Replacements in a nanobody against a Herbaspirillum FxLYD domain-containing protein

The target was an FxLYD domain-containing protein from Herbaspirillum.

Target sequence: MKKISLLAAGMLLAIAAYAQQSDKVSVRDMGVAPGPAPQARYLVGTATNVTPGDLKTVILEFNLFDAQNAQVGNASAVTQNLAAGGAWKFQALTVQPFDHAKLARITAY

Starting nanobody (numbered sequentially, not by an antibody scheme): QVQLVESGGGLVQAEGSLRLSCLVSGDVPRIIFIGWYRQAPGKQREFVARILRNGFIDYADSVRGRFTISKDNSKKTLYLQMGSLQPEDTAVYYCRLVSSRDYWGQGTQVTVSS

Structure prediction before any mutation:
């Protein structure tokens, strides 16, 4: 019960780079960072408001997958009042093992 | 007054290439992004590619690896190099600039024959 977590971390960075883009929000620089506990990690990145107006709410929803591409969980991050052209460095807490993550939905209004 | 003028559209055979240009006339402070959108007959306008103020580039998944967006600030011109064109790429292509205001060009037609 050891070495497997190192492989999962490496694969997450490569796969998470292909996040979906929306008309209102650009998501870049996705990765994995240490969290508040050894088994709890953050999905991280930068979300930019690419509209001429403020966004009242931005929600990022992620799906977590094992090495066989079966979904094993999810994570989310939320911010309020993201200014036009403004950037948000998001953190989405994960609490389960996973091989890779994908940004599944961006909600912004 | 700010205007966006697209050019370079036309008729091309499948697997062909085209380069679109968008000339930005006038000064626009605080640009958030400049980019390309397209609208196929009977469909909603969709995102193609954009360059953010900080230089990051976003592509729609359907064009990633085939299209390349670039700009030349000295010429105030945005480019879209389109390669490996398919009939599904047939659309009117629009230049869009977003700042405190939302600016659109009039569009240029791209037609890809099979």
């Amino acid at each position: 019960m050891k070495k497997i977590s190192l492989l999962a971390a490496g694969m997450l960075l490569a796969i998470a780079a292909y996040a979906q883009q929306s008309d209102k929000v650009s998501v870049r620089d996705m990765g994995v960072a240490p969290g508040p506990a050894p088994q709890a990690r953050y999905l991280v990145g930068t979300a930019t408001n690419v509209t001429p107006g403020d966004l009242k709410t931005v929600i990022l929803e992620f799906n977590l997958f094992d090495a066989q591409n079966a979904q094993v969980g999810n994570a989310s991050a939320v911010t309020q009042n993201l200014a036009a052209g403004g950037a948000w460095k998001f953190q989405a807490l994960t609490v389960q093992p996973f091989d890779h993550a994908k940004l599944a939905r961006i909600t912004a209004y | 007054q700010v205007q966006l003028v697209e050019s370079g559209g036309g008729l091309v055979q499948a697997e062909g290439s085209l380069r679109l240009s968008c000339l930005v006339s006038g000064d626009v402070p605080r640009i958030i992004f400049i980019g390309w959108y397209r609208q196929a007959p009977g469909k909603q306008r969709e995102f193609v590619a954009r360059i953010l103020r900080n230089g990051f580039i976003d592509y729609a998944d359907s064009v990633r690896g085939r299209f390349t967006i670039s700009k030349d600030n000295s010429k105030k011109t945005l480019y879209l190099q389109m390669g490996s064109l398919q009939p599904e790429d047939t659309a009117v292509y629009y230049c869009r600039l977003v700042s405190s205001r939302d600016y659109w060009g009039q569009g240029t037609q791209v037609t890809v024959s099979s």

All structures and binding effects described here were inferred by computation, and none was observed experimentally.

The first mutant was Phe56→Tyr, in CDR2 of the nanobody, where the phenylalanine only grazed the target's Arg28 and Asp29. Predicted binding held steady. The tyrosine made the same faint contacts, so its added hydroxyl apparently found no useful partner. The starting design remained the current lead.

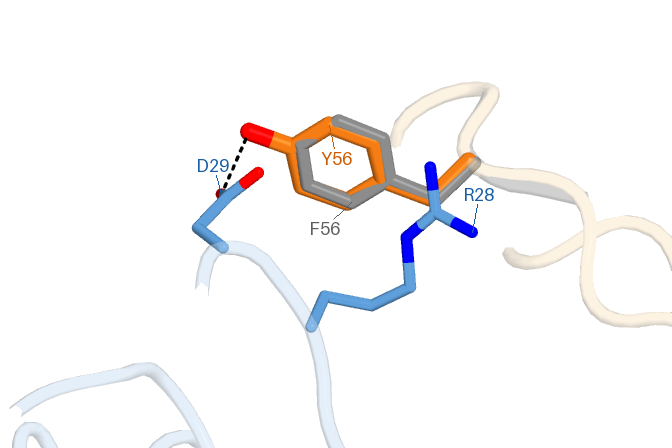
Phe56→Tyr beside target Arg28 and Asp29, with the old side chain in gray, the new one in orange and target residues in blue. Throughout, dashed lines are the polar contacts of just the one model drawn; the text counts only contacts that most of the models share.

Arg101→Ser shortened a CDR3 residue that lightly brushed target Pro52. Upon this replacement, the modelled complex formed about as readily. The mutant's pose was uncertain, so the serine's contacts could not be read, and it was not kept.

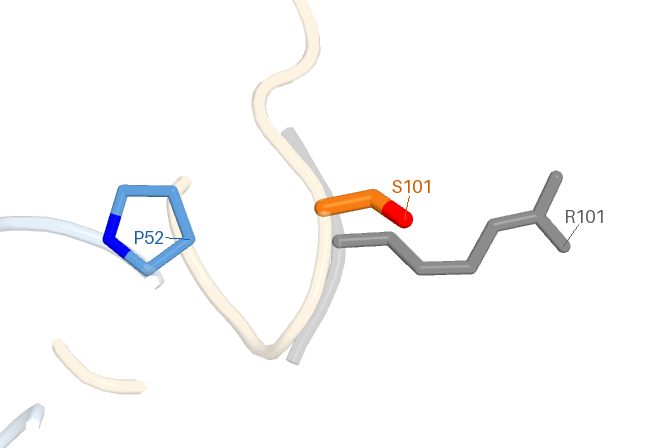
Arg101→Ser and target Pro52.

Ile57→Trp enlarged a CDR2 residue whose backbone hydrogen-bonded to target Arg28. The replacement was expected to weaken binding, and the mutant could not be placed reliably on the target. Tryptophan offers the same backbone groups, so its bulk may have disturbed the local shape that presented them.

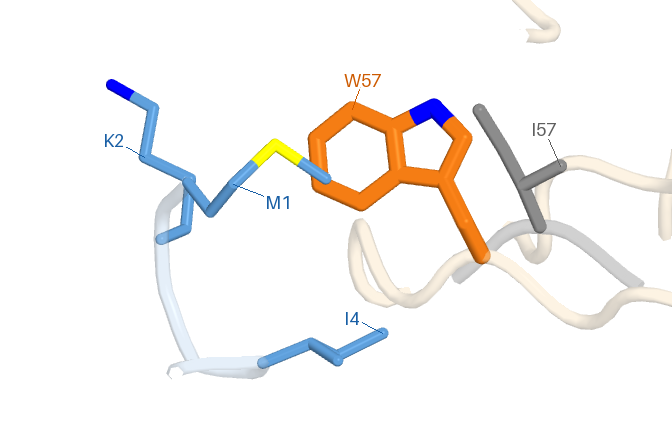
Ile57→Trp with target Met1, Lys2 and Ile4.

Asp58→His was tried next. This CDR2 aspartate lay against target Gln21, hydrogen-bonded to Ser26 and formed a salt bridge with Arg28. Binding dropped, per the model, and no dependable pose emerged. Histidine is larger and lacks the negative charge, which probably made it a poor partner for the arginine.

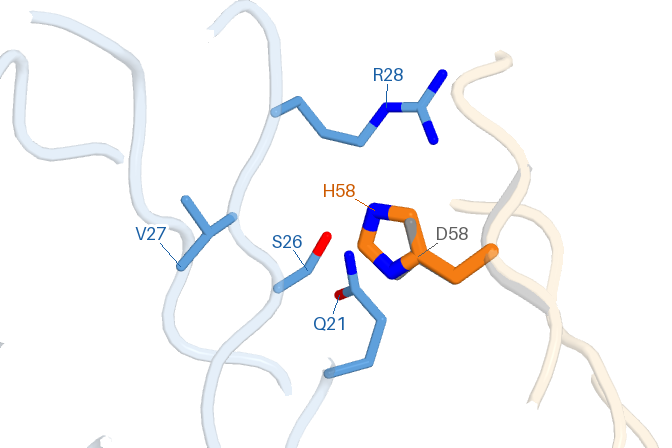
Asp58→His, overlaid on the earlier design's pose, with target Gln21, Ser26, Val27 and Arg28.

Arg53→Tyr + Phe56→Tyr + Ser100→Phe altered both CDR2 and CDR3. Arg53 had no stable contact with the target, Phe56 grazed Arg28 and Asp29, and Ser100 skimmed Pro52. With these replacements the predicted complex formed less readily, and its arrangement was unclear. Since Tyr56 alone had been neutral, suspicion fell on the new rings at 53 and 100, though their effects could not be separated.

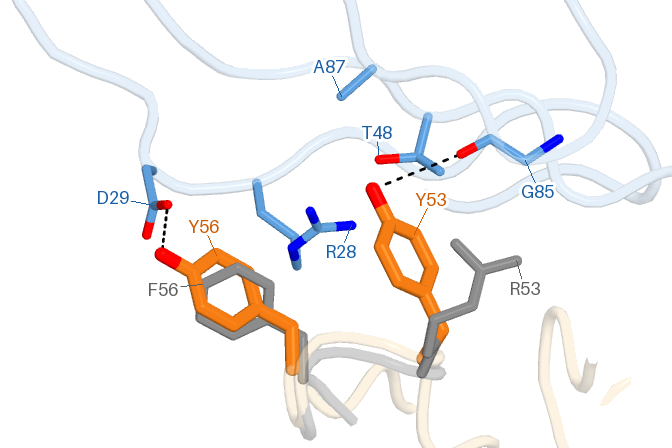
Phe56→Tyr and Arg53→Tyr with target Arg28, Asp29, Thr48, Gly85 and Ala87.

Phe56→Asn exchanged the ring at the fringe of target Arg28 and Asp29 for a small amide. This was expected to leave binding about as it was. The asparagine rested against Arg28, but the closer contact brought no clear benefit. The position apparently did not need an aromatic ring, and the current lead was unchanged.

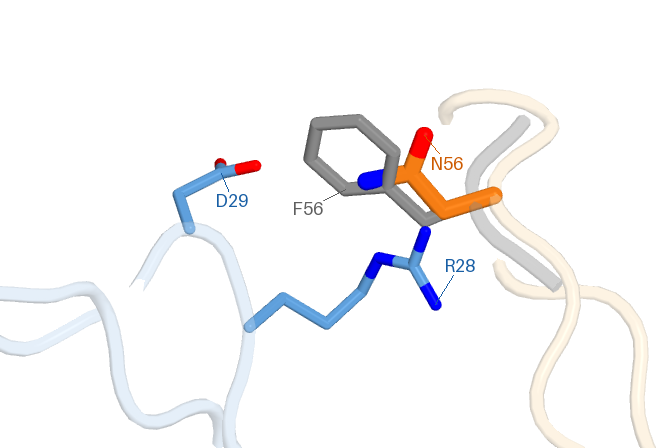
Phe56→Asn near target Arg28 and Asp29.

Asp58→Thr returned to the aspartate that engaged target Gln21, Ser26 and Arg28. Modelled binding fell, and the mutant had no well-defined position on the target. Threonine is small and can hydrogen-bond, but it cannot form a salt bridge. Together with the histidine result, this suggested that polarity alone was not enough here.

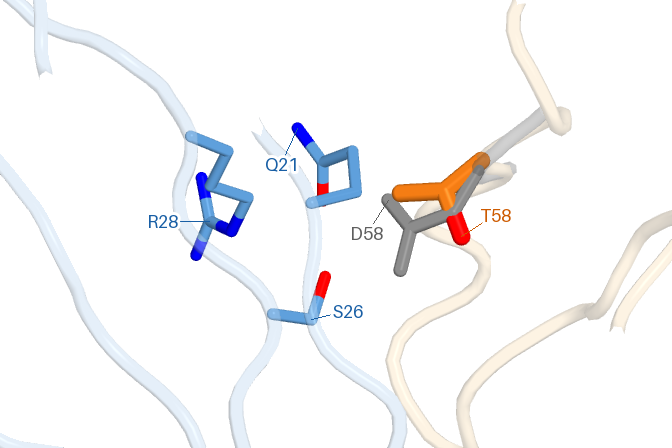
Asp58→Thr with target Gln21, Ser26 and Arg28.

Phe56→Pro again replaced the ring that grazed target Arg28 and Asp29. The computed complex formed more readily, and this mutant became the current lead. The proline sat against Arg28. Asparagine had done so too without a gain, so that contact did not explain the result. Proline restricts the backbone and may have steadied the stretch of CDR2 leading into Asp58.

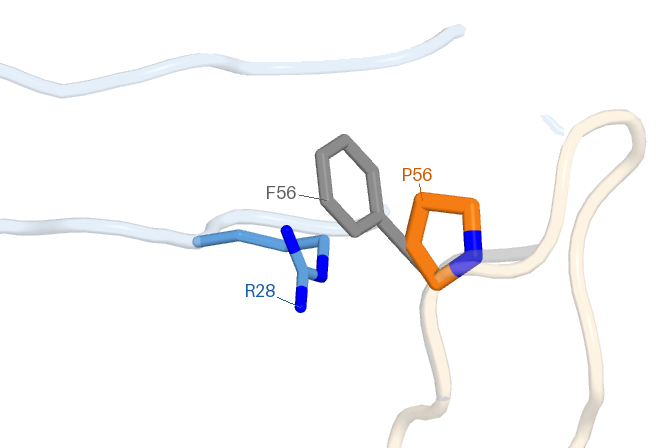
Phe56→Pro at target Arg28, with the old binder overlaid on the new pose.

Arg101→Ser was then made in the Pro56 background, where the arginine still only brushed target Pro52. It was expected to leave binding essentially as it was. The serine kept the same marginal contact, suggesting that neither length nor positive charge mattered much at this position. Arg101 stayed in the current lead.

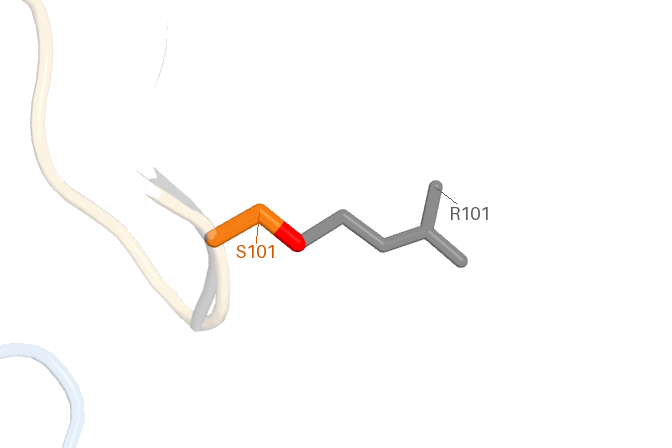
Arg101→Ser, with the old binder overlaid on the new pose and no target residue close enough to be drawn.

Pro56→Tyr + Ser99→Ala + Arg101→Ser changed the proline lying against target Arg28 and two CDR3 residues that skimmed Pro52. Binding declined, according to the model. Tyr56 still lay against Arg28, and Ala99 and Ser101 still skimmed Pro52, so the contacts offered no explanation. Giving up the proline's advantage was a plausible cause, but this mutant did not isolate it.

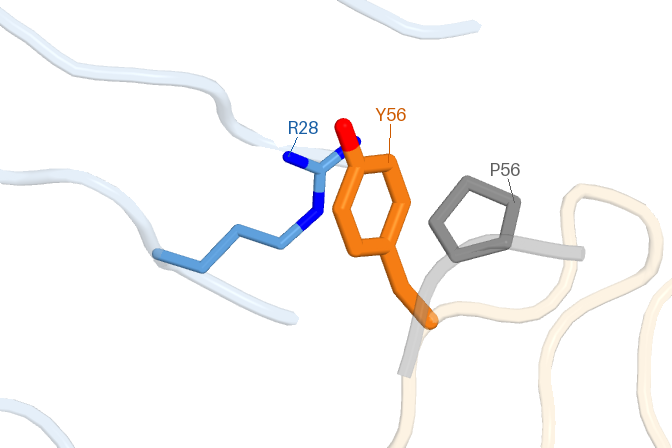
Pro56→Tyr beside target Arg28.

Asn54→Asp put a negative charge on a CDR2 residue that had no lasting contact with the target. The predicted complex formed about as readily as that of the current lead. The aspartate found no steady partner either, which probably left its charge unused. Nearby, the nanobody's Leu52 gained contact with target Thr48, to no clear effect, and the replacement was not kept.

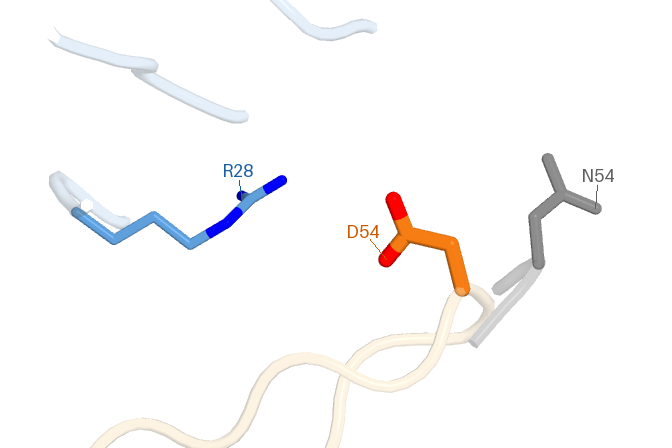
Asn54→Asp and target Arg28.

Asp58→Ile placed a hydrophobic side chain where the aspartate hydrogen-bonded to target Ser26 and paired with Arg28. It was expected to weaken binding, and no trustworthy pose was obtained. An isoleucine side chain can make neither interaction. Like histidine and threonine, it lacked the carboxylate that this polar site seemed to favor.

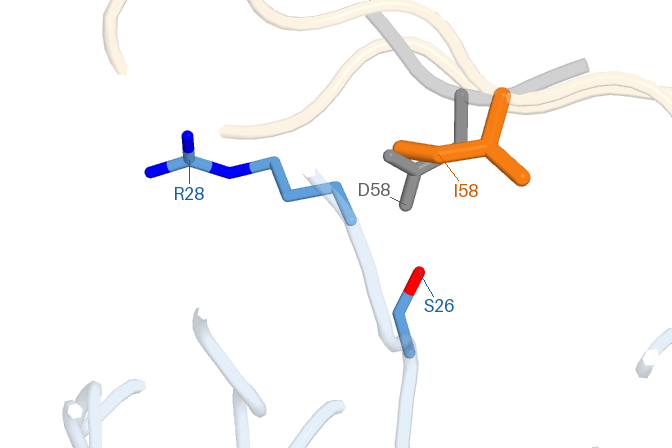
Asp58→Ile with target Ser26 and Arg28.

The next mutant was Arg30→Asn + Pro56→Tyr + Ser99→Ala. Arg30, in CDR1, had no consistent target contact, while Pro56 rested on Arg28 and Ser99 grazed Pro52. Predicted binding dropped sharply, and the pose became unreliable. The same replacements at 56 and 99 had cost less alongside Ser101, hinting that Arg30 had an indirect role, perhaps in shaping CDR1. It was not changed alone, so this remained a guess.

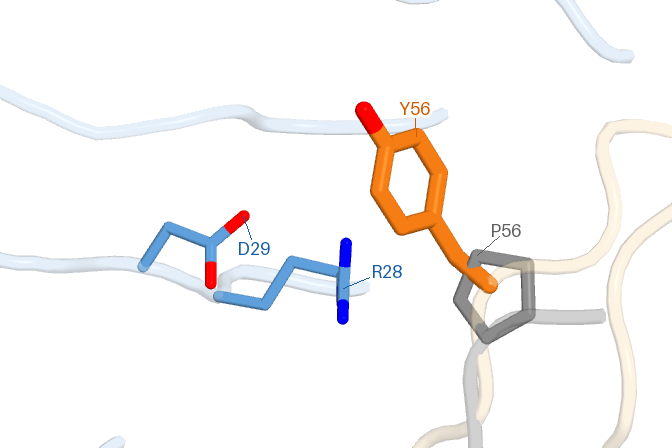
Pro56→Tyr near target Arg28 and Asp29.

Ile32→Asp + Leu52→Pro + Ser100→Thr involved all three CDRs. Ile32 nestled against target Val50, Ala84 and Gly85, Leu52 lightly touched Ser26, Arg28 and Val50, and Ser100 skimmed Pro52. The modelled complex formed far less readily and had no settled geometry. Burying an aspartate against a nonpolar patch is usually costly, and a proline at 52 could have distorted CDR2. Either might account for the loss, but no replacement could be blamed individually.

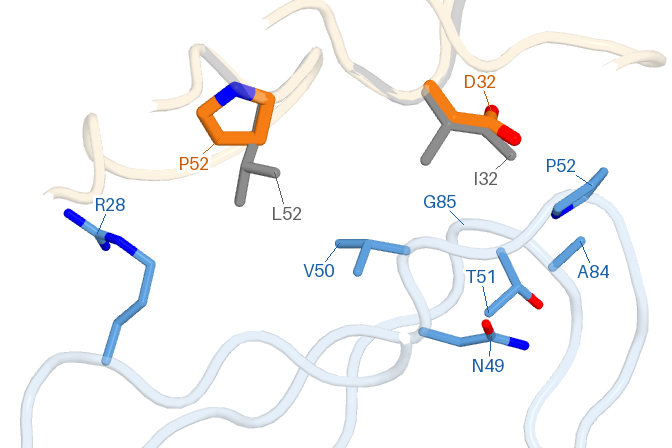
Ile32→Asp and Leu52→Pro, overlaid on the earlier design's pose, with target Arg28, Val50, Pro52, Ala84 and Gly85 among the residues drawn.

In Phe33→Ala + Pro56→Tyr + Ser99→Ala, the outgoing CDR1 phenylalanine lay against target Val50, the proline lay against Arg28, and the serine grazed Pro52. The combination was expected to improve binding, and it became the current lead with all three replacements. Each new residue kept its predecessor's contact, and further contacts appeared elsewhere. The nanobody's Leu52 met target Thr48, its Arg96 hydrogen-bonded to the backbone of Asp23, and its Asp102 settled against Pro52.

Tyr56 and Ala99 had twice appeared in mutants that fared worse, so Ala33 was the distinguishing feature. Removing the large ring may have let the surrounding residues approach the target more closely. Ala33 was never tested alone, however, and the gain belonged to the combination.

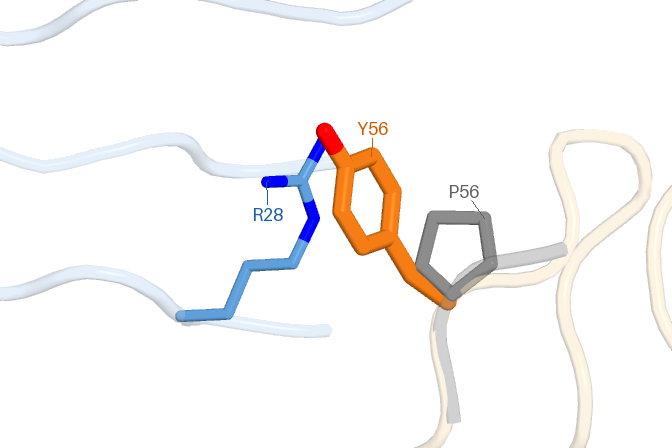
Pro56→Tyr next to target Arg28.

Val98→Glu was tried on the new lead, at a CDR3 valine seated against target Thr51 and Pro52. Binding fell steeply, per the model, and the nanobody could no longer be positioned with confidence. That part of the target loop offers no positive charge to offset a glutamate, and it probably suited the compact, nonpolar valine much better.

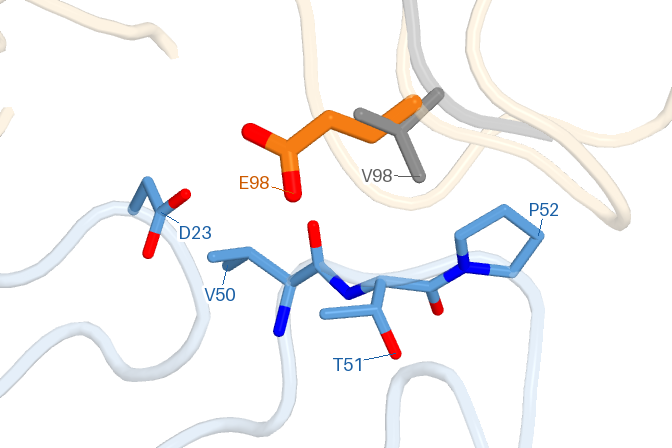
Val98→Glu, overlaid on the earlier design's pose, with target Asp23, Val50, Thr51 and Pro52.

Ala33→Pro + Tyr59→Ser + Asp102→Ser replaced a CDR1 residue contacting target Val50, a CDR2 residue grazing Gln21 and a CDR3 residue lying against Pro52. The computed complex formed much less readily, with no reliable pose. Proline may have strained the backbone at 33, and the serines may have removed support for the loops or for the Pro52 contact. These possibilities could not be told apart.

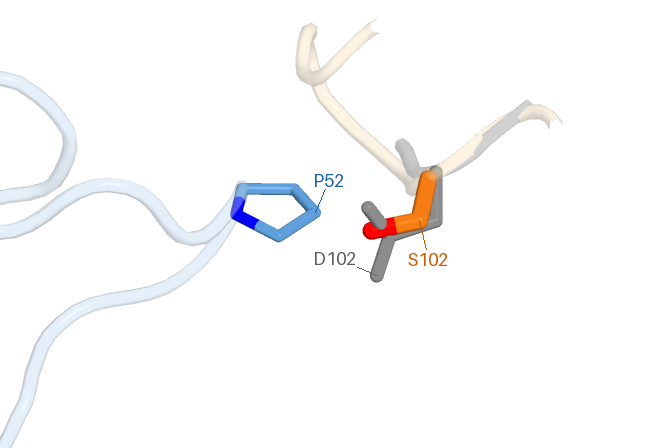
Asp102→Ser, overlaid on the earlier design's pose, with target Pro52.

Ala99→Ser restored the original residue at a CDR3 position that just reached target Pro52. It was expected to make little difference to binding. The serine touched Pro52 just as lightly, suggesting that Ala99 had contributed little to the earlier gain. The current lead kept the alanine.

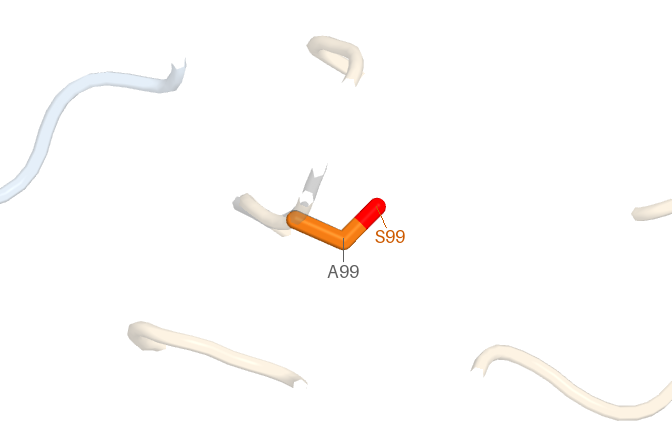
Ala99→Ser, with no target residue close enough to be drawn.

Asn54→Asp was tried again, now in a lead whose asparagine grazed target Arg28. Predicted binding rose, and the mutant became the current lead. Asp54 formed a salt bridge with Arg28, while the nanobody's Asp58 lost its contact with Gln21. The same replacement had been neutral when position 54 had no steady contact, so the intervening changes had probably brought it within reach of the arginine.

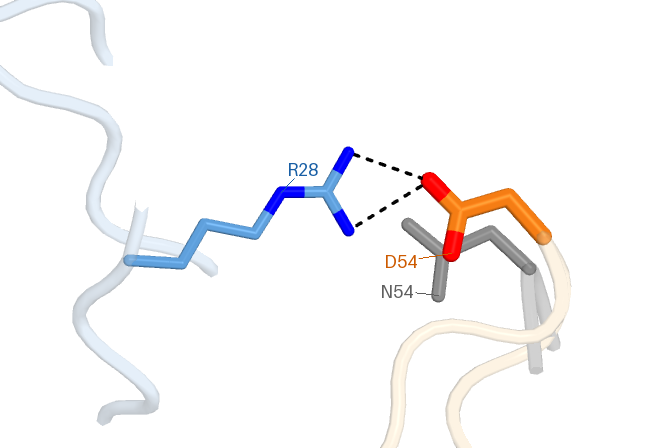
Asn54→Asp beside target Arg28.

That mutant was the best design overall, differing from the start by Phe33→Ala + Asn54→Asp + Phe56→Tyr + Ser99→Ala. Its predicted binding was far better than the starting design's, although confidence in the modelled interface was only moderate.

Final sequence: QVQLVESGGGLVQAEGSLRLSCLVSGDVPRIIAIGWYRQAPGKQREFVARILRDGYIDYADSVRGRFTISKDNSKKTLYLQMGSLQPEDTAVYYCRLVASRDYWGQGTQVTVSS

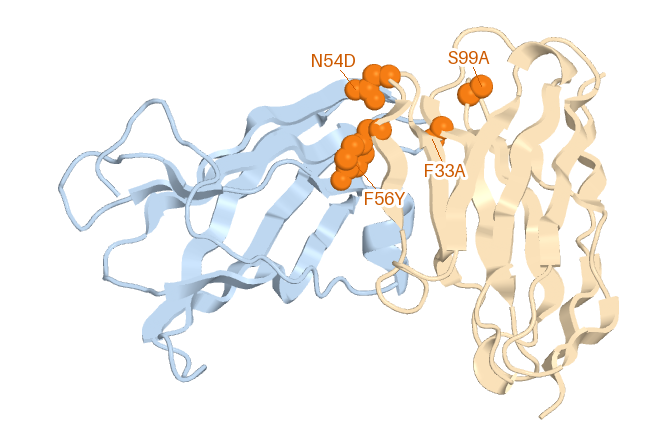
The whole final complex, with the target in pale blue, the nanobody in pale orange and the side chains that differ from the start as orange spheres.

Along the target strand carrying Ser26 and Arg28, the predictions favored acidic side chains in CDR2. The nanobody's Asp58 hydrogen-bonded to Ser26 and, in earlier leads, also paired with Arg28; histidine, threonine and isoleucine all did worse there. Asp54 supplied the Arg28 salt bridge in the final design, but helped only in the background where it could reach. Position 56 accepted several side chains, with proline preferred in the starting background and tyrosine present at the end. The nanobody's Arg50 hydrogen-bonded to the backbone of target Ser22 and Val25, and its Arg96 to that of Asp23, though neither arginine was varied.

Around the target's Val50 to Pro52 loop, the predictions favored modestly sized hydrophobic residues: Ile32 against Val50, Ala84 and Gly85, Leu52 against Ser26, Thr48 and Val50, and Val98 against Thr51 and Pro52. Asp102 also lay against Pro52. Alanine at 33 belonged to a favorable combination, while positions 99 and 101 were indifferent to the single replacements tried. The clearest things to avoid were glutamate at 98, tryptophan at 57 and loss of the aspartate at 58. A charge at 32, proline at 33 or 52, and loss of Arg30 also deserved caution, although each was seen only alongside other replacements.